# Side-chain swaps in a nanobody against a RecA-dependent nuclease

The target is the recombination enhancement, RecA-dependent nuclease from unclassified Caudoviricetes.

Target sequence: MSIDYSTFAFPKGSPKIKKKVQIKNKTNKLAYKEKKRESILTDNMERCYICGSKKCDIHEIFGGCRRQKSIEHKLVIPVCRHDHSNIRNFENWLHKTAQKKFEETHTREEFIKEFGKSFI

Starting nanobody, numbered sequentially along the chain: DVQLVESGGGLVQPGGSLRLSCAASESISSDDDMAWYRQGPGEQRELVAVISSDGLAAYADSVKGRFTISRDNAKNMVYLLMSNLRPEDTAVYYCNRTGYGPWGQGTQVTVSS

Predicted structure:
């Protein structure tokens, strides 16, 4: 068997092995996208959280090294391009809003463990 | 549900001032953040200013230094003091609790020479 280093992207492996790896990677991307579609801050992911317009991207409330934690806990909002260009001016407010919502079902201590500090 | 009614708009010359008011039908919760939004002709609605429950304010770049948001929880009121108004501030202004929700009728501000 050649090594079509499929096993993990190394020498060549069989086409069947490469296909399986590709399928798994696609499944992970789909699950990631589906997780980003939900928010504890709004039930409407089709309209901008700020202005209600269509054609939004998904904004993670806590960025940087905490971006995955924002996605995991559904602390995301849909934001149109216009409002996204202004969103840095409102980051402190968004951080407090997200923390308040998280703490409806978690403790302050749990929030600090996940996000590093309290914004309230 | 709290009903929010905006007022105080009007026609004003460039450089002028207006104070918008937002009256709530019920007490504003001490946990509620309040905001002013605006929608100009042919524009999308945008967040202009927000005031947290503890009184800290944040503003869009386009209005920093000219607009001041404030709240009076005893009177169930939120205000937007607008100074040094410009034609691009022409819009319908809306008050709301922060987050997505139903919108009132708003109050029209027109800045024209």
């Amino acid at each position: 068997m050649s090594i079509d280093y499929s096993t993990f992207a190394f020498p060549k492996g069989s086409p069947k092995i490469k296909k399986k790896v590709q399928i798994k990677n696609k499944t992970n991307k789909l699950a990631y996208k589906e997780k980003k579609r939900e928010s504890i801050l709004t039930d409407n992911m089709e309209r901008c959280y700020i202005c209600g317009s269509k054609k939004c991207d998904i904004h993670e409330i806590f960025g940087g090294c905490r971006r995955q934690k924002s996605i995991e806990h559904k602390l995301v909002i849909p934001v149109c391009r216009h409002d996204h260009s202004n969103i840095r001016n409102f980051e402190n407010w968004l951080h407090k809003t997200a923390q308040k919502k998280f703490e409806e079902t978690h403790t302050r201590e749990e929030f600090i463990k996940e996000f590093g500090k309290s914004f309230i | 549900d709290v009903q929010l009614v905006e007022s105080g708009g009007g026609l004003v010359q460039p450089g002028g001032s207006l104070r918008l008011s937002c009256a709530a039908s019920e007490s504003i919760s001490s946990d509620d953040d309040m905001a002013w939004y605006r929608q100009g002709p042919g524009e999308q609605r945008e967040l202009v200013a927000v005031i947290s429950s503890d009184g800290l304010a944040a503003y869009a770049d386009s209005v920093k230094g000219r607009f001041t948001i404030s709240r009076d929880n005893a009177k169930n009121m939120v205000y937007l003091l607008m100074s040094n108004l410009r034609p691009e501030d022409t819009a319908v202004y809306y008050c709301n609790r922060t987050g997505y929700g139903p919108w009132g009728q708003g109050t029209q501000v027109t800045v024209s020479s």

All structures and binding effects here are computed predictions, and none has been measured.

## 1. p.Tyr59Val + p.Tyr100Gln

Binder Tyr59 in CDR2 grazes target Asn89 and Phe90, while Tyr100 in CDR3 brushes target Thr42, Asn44 and Tyr49. The predicted effect of these swaps on binding is neutral, so the starting nanobody remains the working design. Both replacements also make only glancing contact, suggesting that neither ring contributes much in this setting.

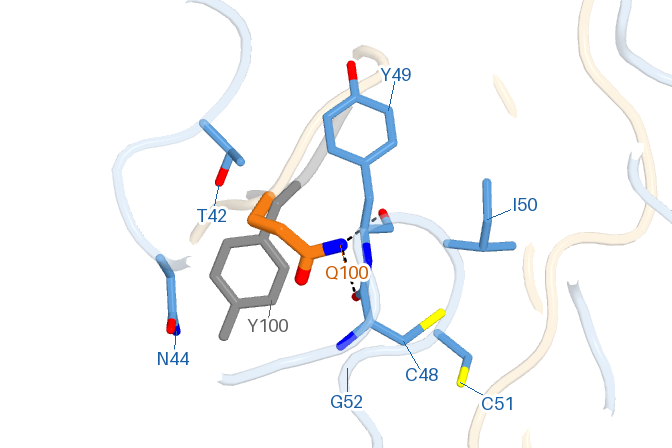
Binder p.Tyr100Gln near target Thr42, Asn44 and Tyr49, with the old side chain gray, the new one orange and target residues blue. The close-ups each come from a single predicted structure, whose polar contacts are dashed; a bond that most other predictions lack is treated as absent in the text.

## 2. p.Asp33Asn + p.Val50Phe

Asp33 in CDR1 hydrogen-bonds to target Trp93, and Val50 in CDR2 sits against target Phe90 and Trp93. When both swaps are applied, binding should weaken greatly. The mutant has no reliable placement on the target. A phenyl ring may be too large for the valine's space, though losing the aspartate's charge could also matter.

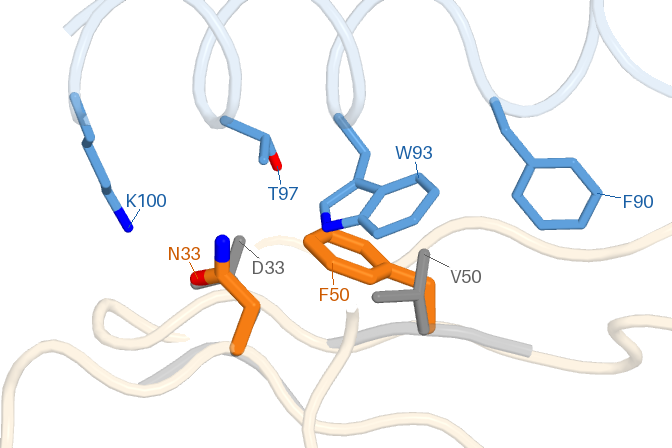
Binder p.Asp33Asn + p.Val50Phe, overlaid on the earlier pose beside target Phe90 and Trp93.

## 3. p.Ser53Thr + p.Ala58Ile

In CDR2, Ser53 just reaches target Lys100, and Ala58 rests on target Phe90. If these swaps are made, the nanobody is predicted to bind worse. Its position becomes too uncertain to assign contacts. I suspect isoleucine crowds a spot that suits a methyl group, but the pair does not isolate that effect.

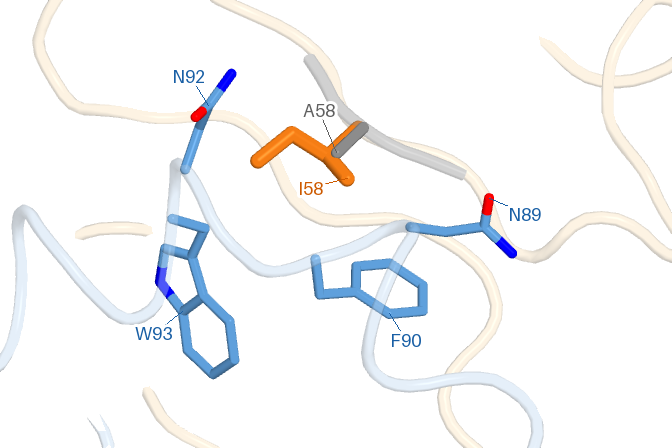
Binder p.Ala58Ile, overlaid on the earlier pose near target Phe90 and Trp93.

## 4. p.Tyr59Thr + p.Gly99Ser

Binder Tyr59 skims target Asn89 and Phe90, and Gly99 in CDR3 lightly touches target Tyr49. This mutant is expected to bind about as avidly as the working design, which stays unchanged. Binder Thr59 keeps the same faint contacts and Ser99 finds no steady partner, so little seems gained or lost.

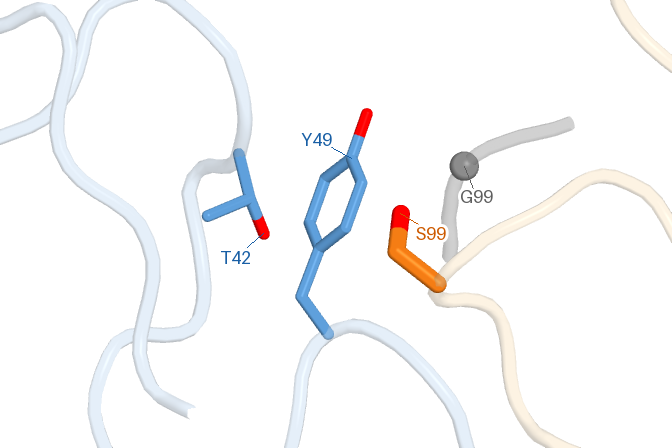
Binder p.Gly99Ser with target Thr42 and Tyr49.

## 5. p.Asp54Tyr + p.Tyr59Trp

Asp54 in CDR2 makes slight contact with target Lys96, as binder Tyr59 does with target Asn89 and Phe90. Judged against the working design, the computed effect is a reduction in binding. Binder Tyr54 now lies against target Lys100, while Trp59 stays peripheral. These contacts do not explain the loss.

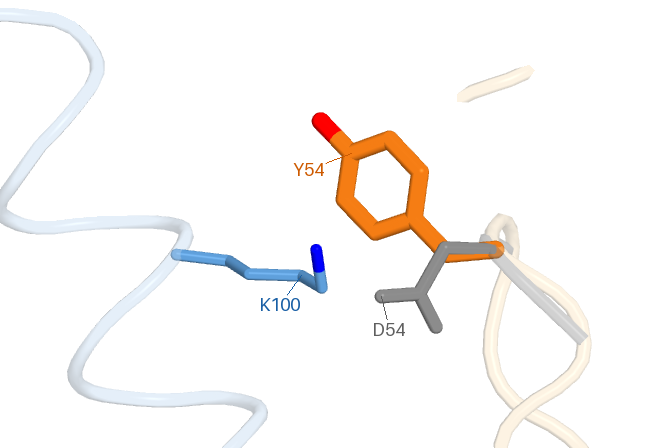
Binder p.Asp54Tyr beside target Lys100, with the old binder superposed on the new pose.

## 6. p.Val50Trp + p.Ala58Val

Binder Val50 and Ala58 both rest on target Phe90, with the valine also meeting target Trp93. With these swaps, the hold on the target is predicted to weaken sharply. No dependable binding orientation emerges. As in mutants 2 and 3, added bulk probably prevents the nanobody from seating against the target's aromatic rings.

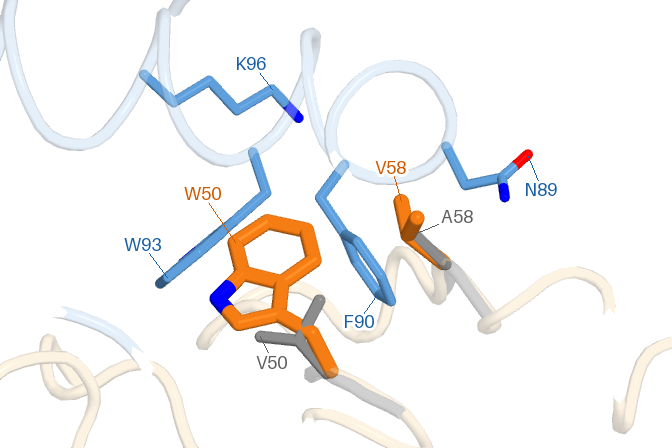
Binder p.Val50Trp + p.Ala58Val, overlaid on the earlier pose by target Phe90 and Trp93.

## 7. p.Tyr59Phe + p.Thr98Ile

Binder Tyr59 lies at the fringe of target Asn89 and Phe90, while Thr98 in CDR3 leans on target Trp93. If both are swapped, the nanobody is predicted to bind better, and this becomes the working design.

Binder Ile98 spans target Tyr49 and Trp93, and framework Glu46 gains packing against target His82. Replacing a hydroxyl with hydrocarbon plausibly suits a site between two aromatics. Binder Phe59 remains marginal, making isoleucine the likelier contributor, although it is not tested alone.

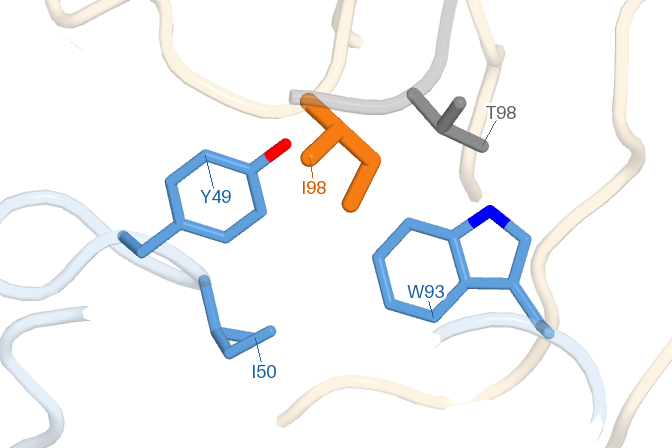
Binder p.Thr98Ile with target Tyr49, Ile50 and Trp93.

## 8. p.Asp33Glu + p.Val50Ile

Binder Asp33 now hydrogen-bonds to target Trp93 and Thr97 and lies against the indole, while binder Val50 contacts target Phe90 and Trp93. The mutant is expected to bind less avidly than the working design.

Binder Glu33 keeps the packing but loses both hydrogen bonds, and binder Ile50 retains the valine's partners. Elsewhere, binder Arg45 and Ala58 gain contacts with target His82 and Trp93 respectively, while binder Glu46 and Ile98 lose packing on those residues. An extra carbon at each site may be enough to disturb the fit.

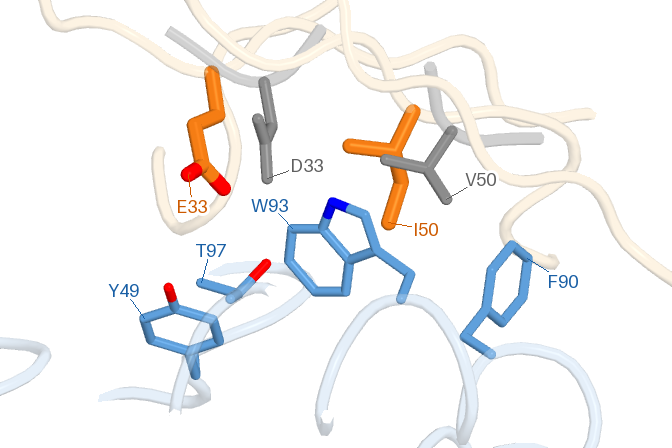
Binder p.Asp33Glu + p.Val50Ile with target Phe90, Trp93 and Thr97.

## 9. p.Phe59Tyr + p.Gly99Ser

Binder Phe59 grazes target Asn89 and Phe90, and binder Gly99 now shares a backbone-to-backbone hydrogen bond with target Tyr49. The predicted effect on binding is an improvement, and both swaps enter the working design.

Binder Ser99 preserves that bond, the restored Tyr59 stays peripheral, and Tyr100 gains packing against target Gly52. Serine may steady a loop that is now engaged with the target, as it was not in mutant 4. The returning tyrosine could also contribute.

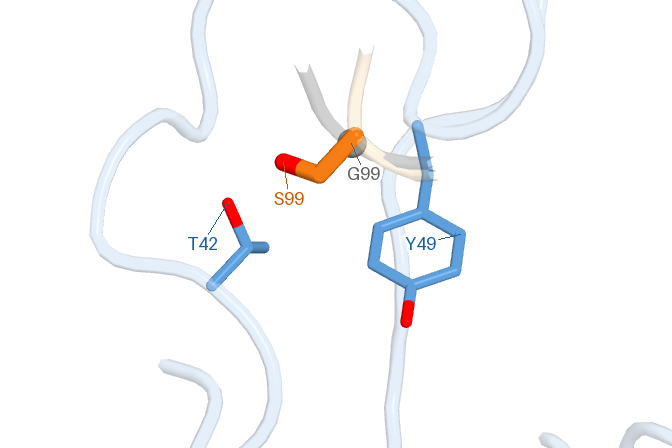
Binder p.Gly99Ser beside target Thr42 and Tyr49.

## 10. p.Ile98Asn + p.Tyr100Trp

Binder Ile98 bridges target Tyr49 and Trp93, and binder Tyr100 covers target Cys51 and Gly52. When these swaps are applied, modelled binding weakens greatly.

Binder Asn98 keeps only target Trp93, and the new tryptophan has no stable contact. The nanobody shifts, losing packing through its Tyr37, Glu46 and Leu56. A polar amide between aromatics, an oversized ring, or both may unseat CDR3.

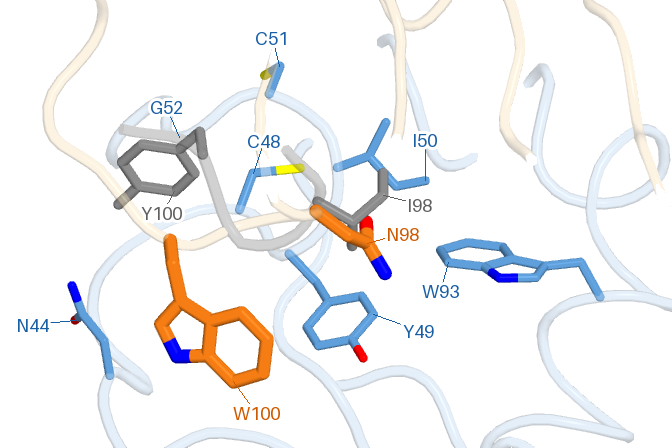
Binder p.Ile98Asn + p.Tyr100Trp with target Tyr49, Cys51, Gly52 and Trp93.

## 11. p.Tyr59Pro + p.Tyr100Gln

Binder Tyr59 only skirts target Asn89 and Phe90, whereas binder Tyr100 rests on target Cys51 and Gly52. With both replaced, the nanobody is predicted to bind far worse.

Both new residues touch only lightly. Binder Asp33 loses its hydrogen bond to target Trp93, and framework Tyr37 and Glu46 lose packing. Proline may distort the backbone. Glutamine was tolerated in mutant 1, but here it replaces a better-packed ring and may share the blame.

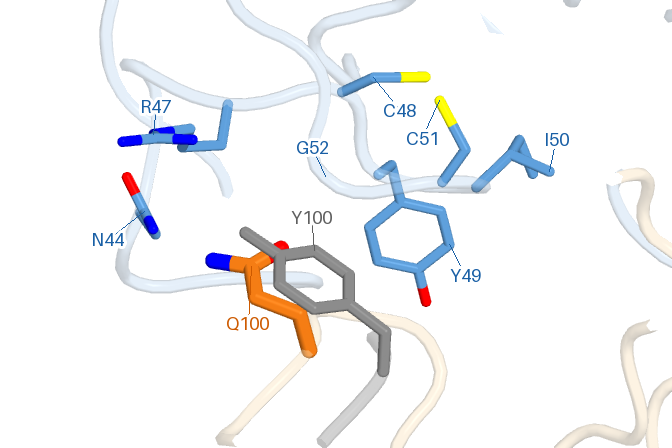
Binder p.Tyr100Gln near target Asn44, Cys48, Cys51 and Gly52.

## 12. p.Asp54Tyr + p.Ala58Leu

Binder Asp54 now forms a salt bridge with target Lys100, and binder Ala58 still abuts target Phe90. This mutant is expected to bind far less avidly than the working design. It cannot be placed with confidence. Tyrosine removes the charge needed for the bridge, and leucine probably causes the crowding suspected with other enlargements of that alanine.

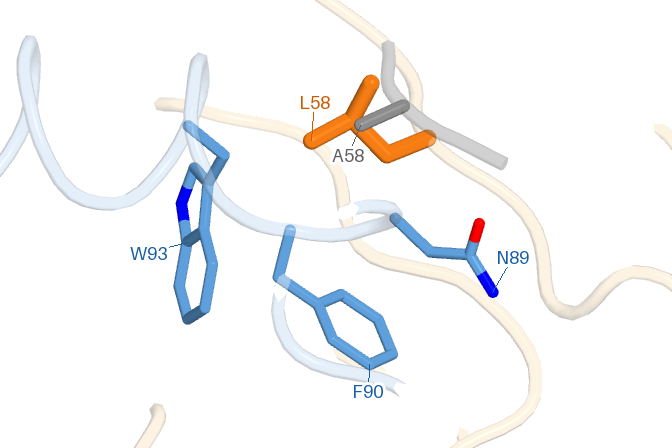
Binder p.Ala58Leu, overlaid on the earlier pose near target Asn89, Phe90 and Trp93.

## 13. p.Ser52Glu + p.Leu56Tyr

In CDR2, Ser52 brushes target Trp93 and Lys100, while Leu56 lies against target Trp93 and Lys96. The computed effect on binding is an improvement, and the pair is carried into the working design.

Binder Glu52 meets target Trp93 and forms salt bridges with target Lys96 and Lys100, a helical turn apart. Binder Tyr56 keeps the leucine's partners. Charge complementarity and a broader ring surface are both plausible sources of the gain.

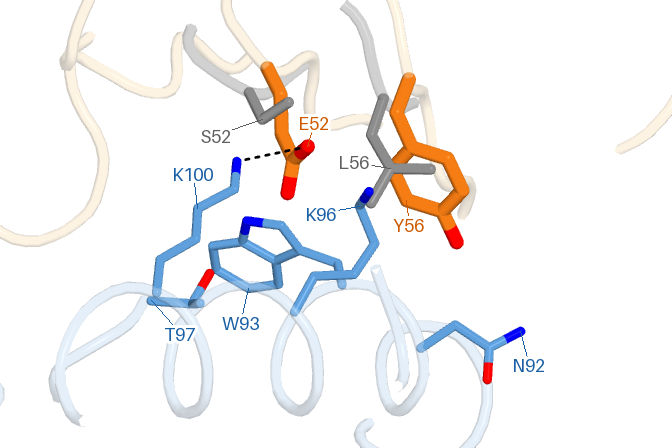
Binder p.Ser52Glu + p.Leu56Tyr with target Trp93, Lys96 and Lys100.

## 14. p.Ile28Leu + p.Glu52Ala

Ile28 in CDR1 has no consistent target contact, while binder Glu52 engages target Trp93, Lys96 and Lys100. When these swaps are applied, predicted binding persists essentially unchanged, and the working design is retained.

Binder Leu28 stays out of contact and Ala52 merely grazes target Lys100. Binder Asp54 regains its bridge to that lysine, though framework Gln44 loses a hydrogen bond to target Ser53. The aspartate may compensate for the glutamate, or binder Tyr56 may account for much of the preceding gain.

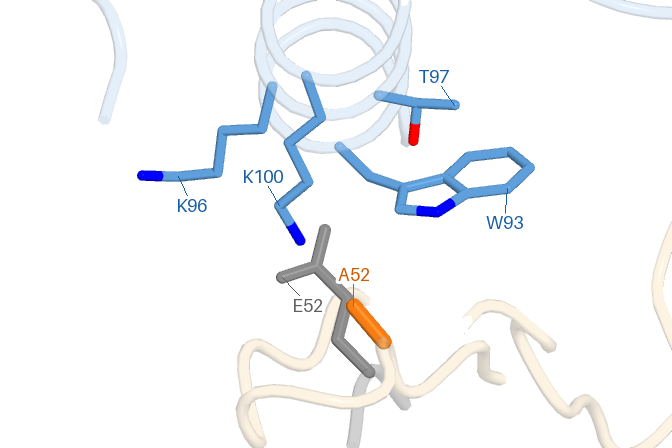
Binder p.Glu52Ala with target Trp93, Lys96 and Lys100.

## 15. p.Asp33Leu + p.Ile98Val

Binder Asp33 hydrogen-bonds to target Trp93, and binder Ile98 contacts both that ring and target Tyr49. If these swaps are made, the nanobody is predicted to bind much worse.

Binder Leu33 lies against target Trp93 and Thr97, but its side chain cannot hydrogen-bond, and binder Val98 loses target Tyr49. The pose moves, costing packing at binder Gln44, Glu52 and Tyr56. The added hydrocarbon apparently cannot offset the missing polar anchor and shorter reach.

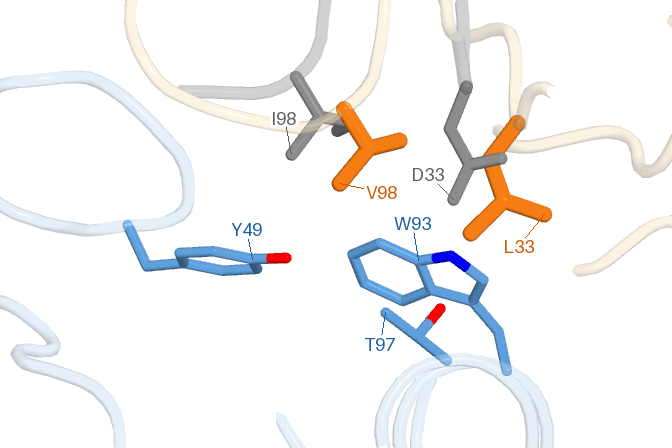
Binder p.Asp33Leu + p.Ile98Val with target Tyr49, Trp93 and Thr97.

## 16. p.Tyr59Pro + p.Tyr100Phe

Binder Tyr59 still skims target Asn89 and Phe90, and binder Tyr100 now leans on target Asn44. The mutant is expected to bind far less avidly than the working design.

Binder Phe100 spreads across target Tyr49 through Gly52, and binder Asp54 bridges to target Lys100, but binder Tyr37, Gln44 and Val50 all lose contacts. Proline itself hardly touches the target. Since both mutants carrying it fare badly and lose contacts elsewhere, backbone distortion is the likeliest explanation.

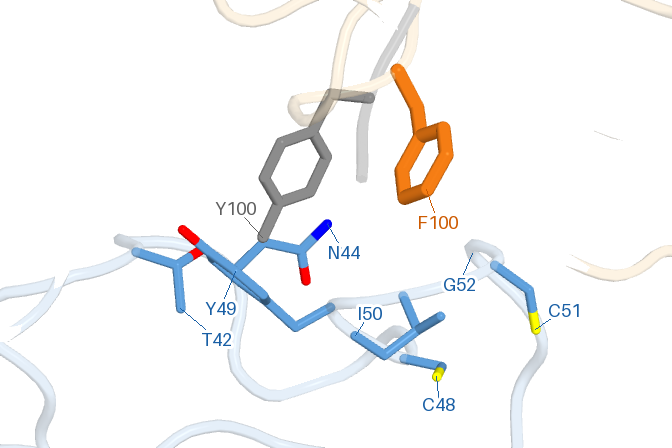
Binder p.Tyr100Phe with target Asn44 and Tyr49 through Gly52.

## The resulting design and what the predictions favor

Mutant 13 is the best overall, predicted to bind far better than the starting nanobody through a confidently modelled interface. It carries p.Ser52Glu + p.Leu56Tyr + p.Thr98Ile + p.Gly99Ser.

Final sequence: DVQLVESGGGLVQPGGSLRLSCAASESISSDDDMAWYRQGPGEQRELVAVIESDGYAAYADSVKGRFTISRDNAKNMVYLLMSNLRPEDTAVYYCNRISYGPWGQGTQVTVSS

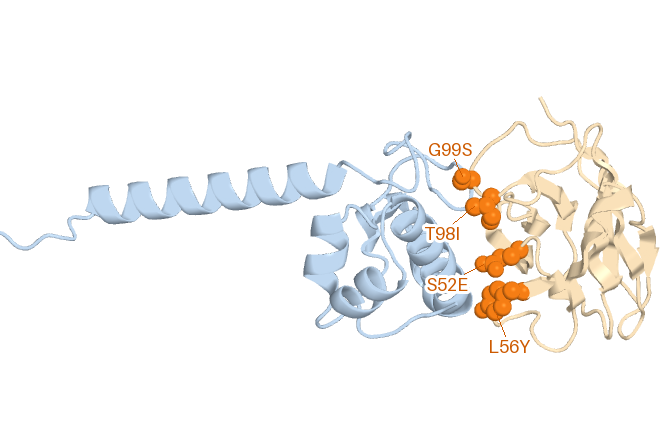
The final complex, with the target pale blue, the binder pale orange and side chains that differ from the start as orange spheres.

The predictions favor a close fit around target Phe90 and Trp93: compact hydrophobic residues at binder positions 50 and 58, a short hydrogen-bond acceptor in Asp33, and a broad side chain such as Tyr56. Binder Ile98 has the nonpolar reach to join target Trp93 and Tyr49, while binder Ser99 holds the latter's backbone. An acid at binder position 52 or 54 complements target Lys100, although the glutamate itself appears dispensable.

The framework also carries the modelled interface, with Tyr37 and Leu47 against target Ile50, and Gln44 and Glu46 against target His82. No replacement for binder Tyr100 appears in an improved design.

Because every mutant pairs two swaps, these preferences remain inferences. The predictions argue against enlarging binder Val50 or Ala58, giving up the Asp33 hydrogen bond, making Ile98 shorter or polar, and putting proline at the otherwise fairly tolerant position 59.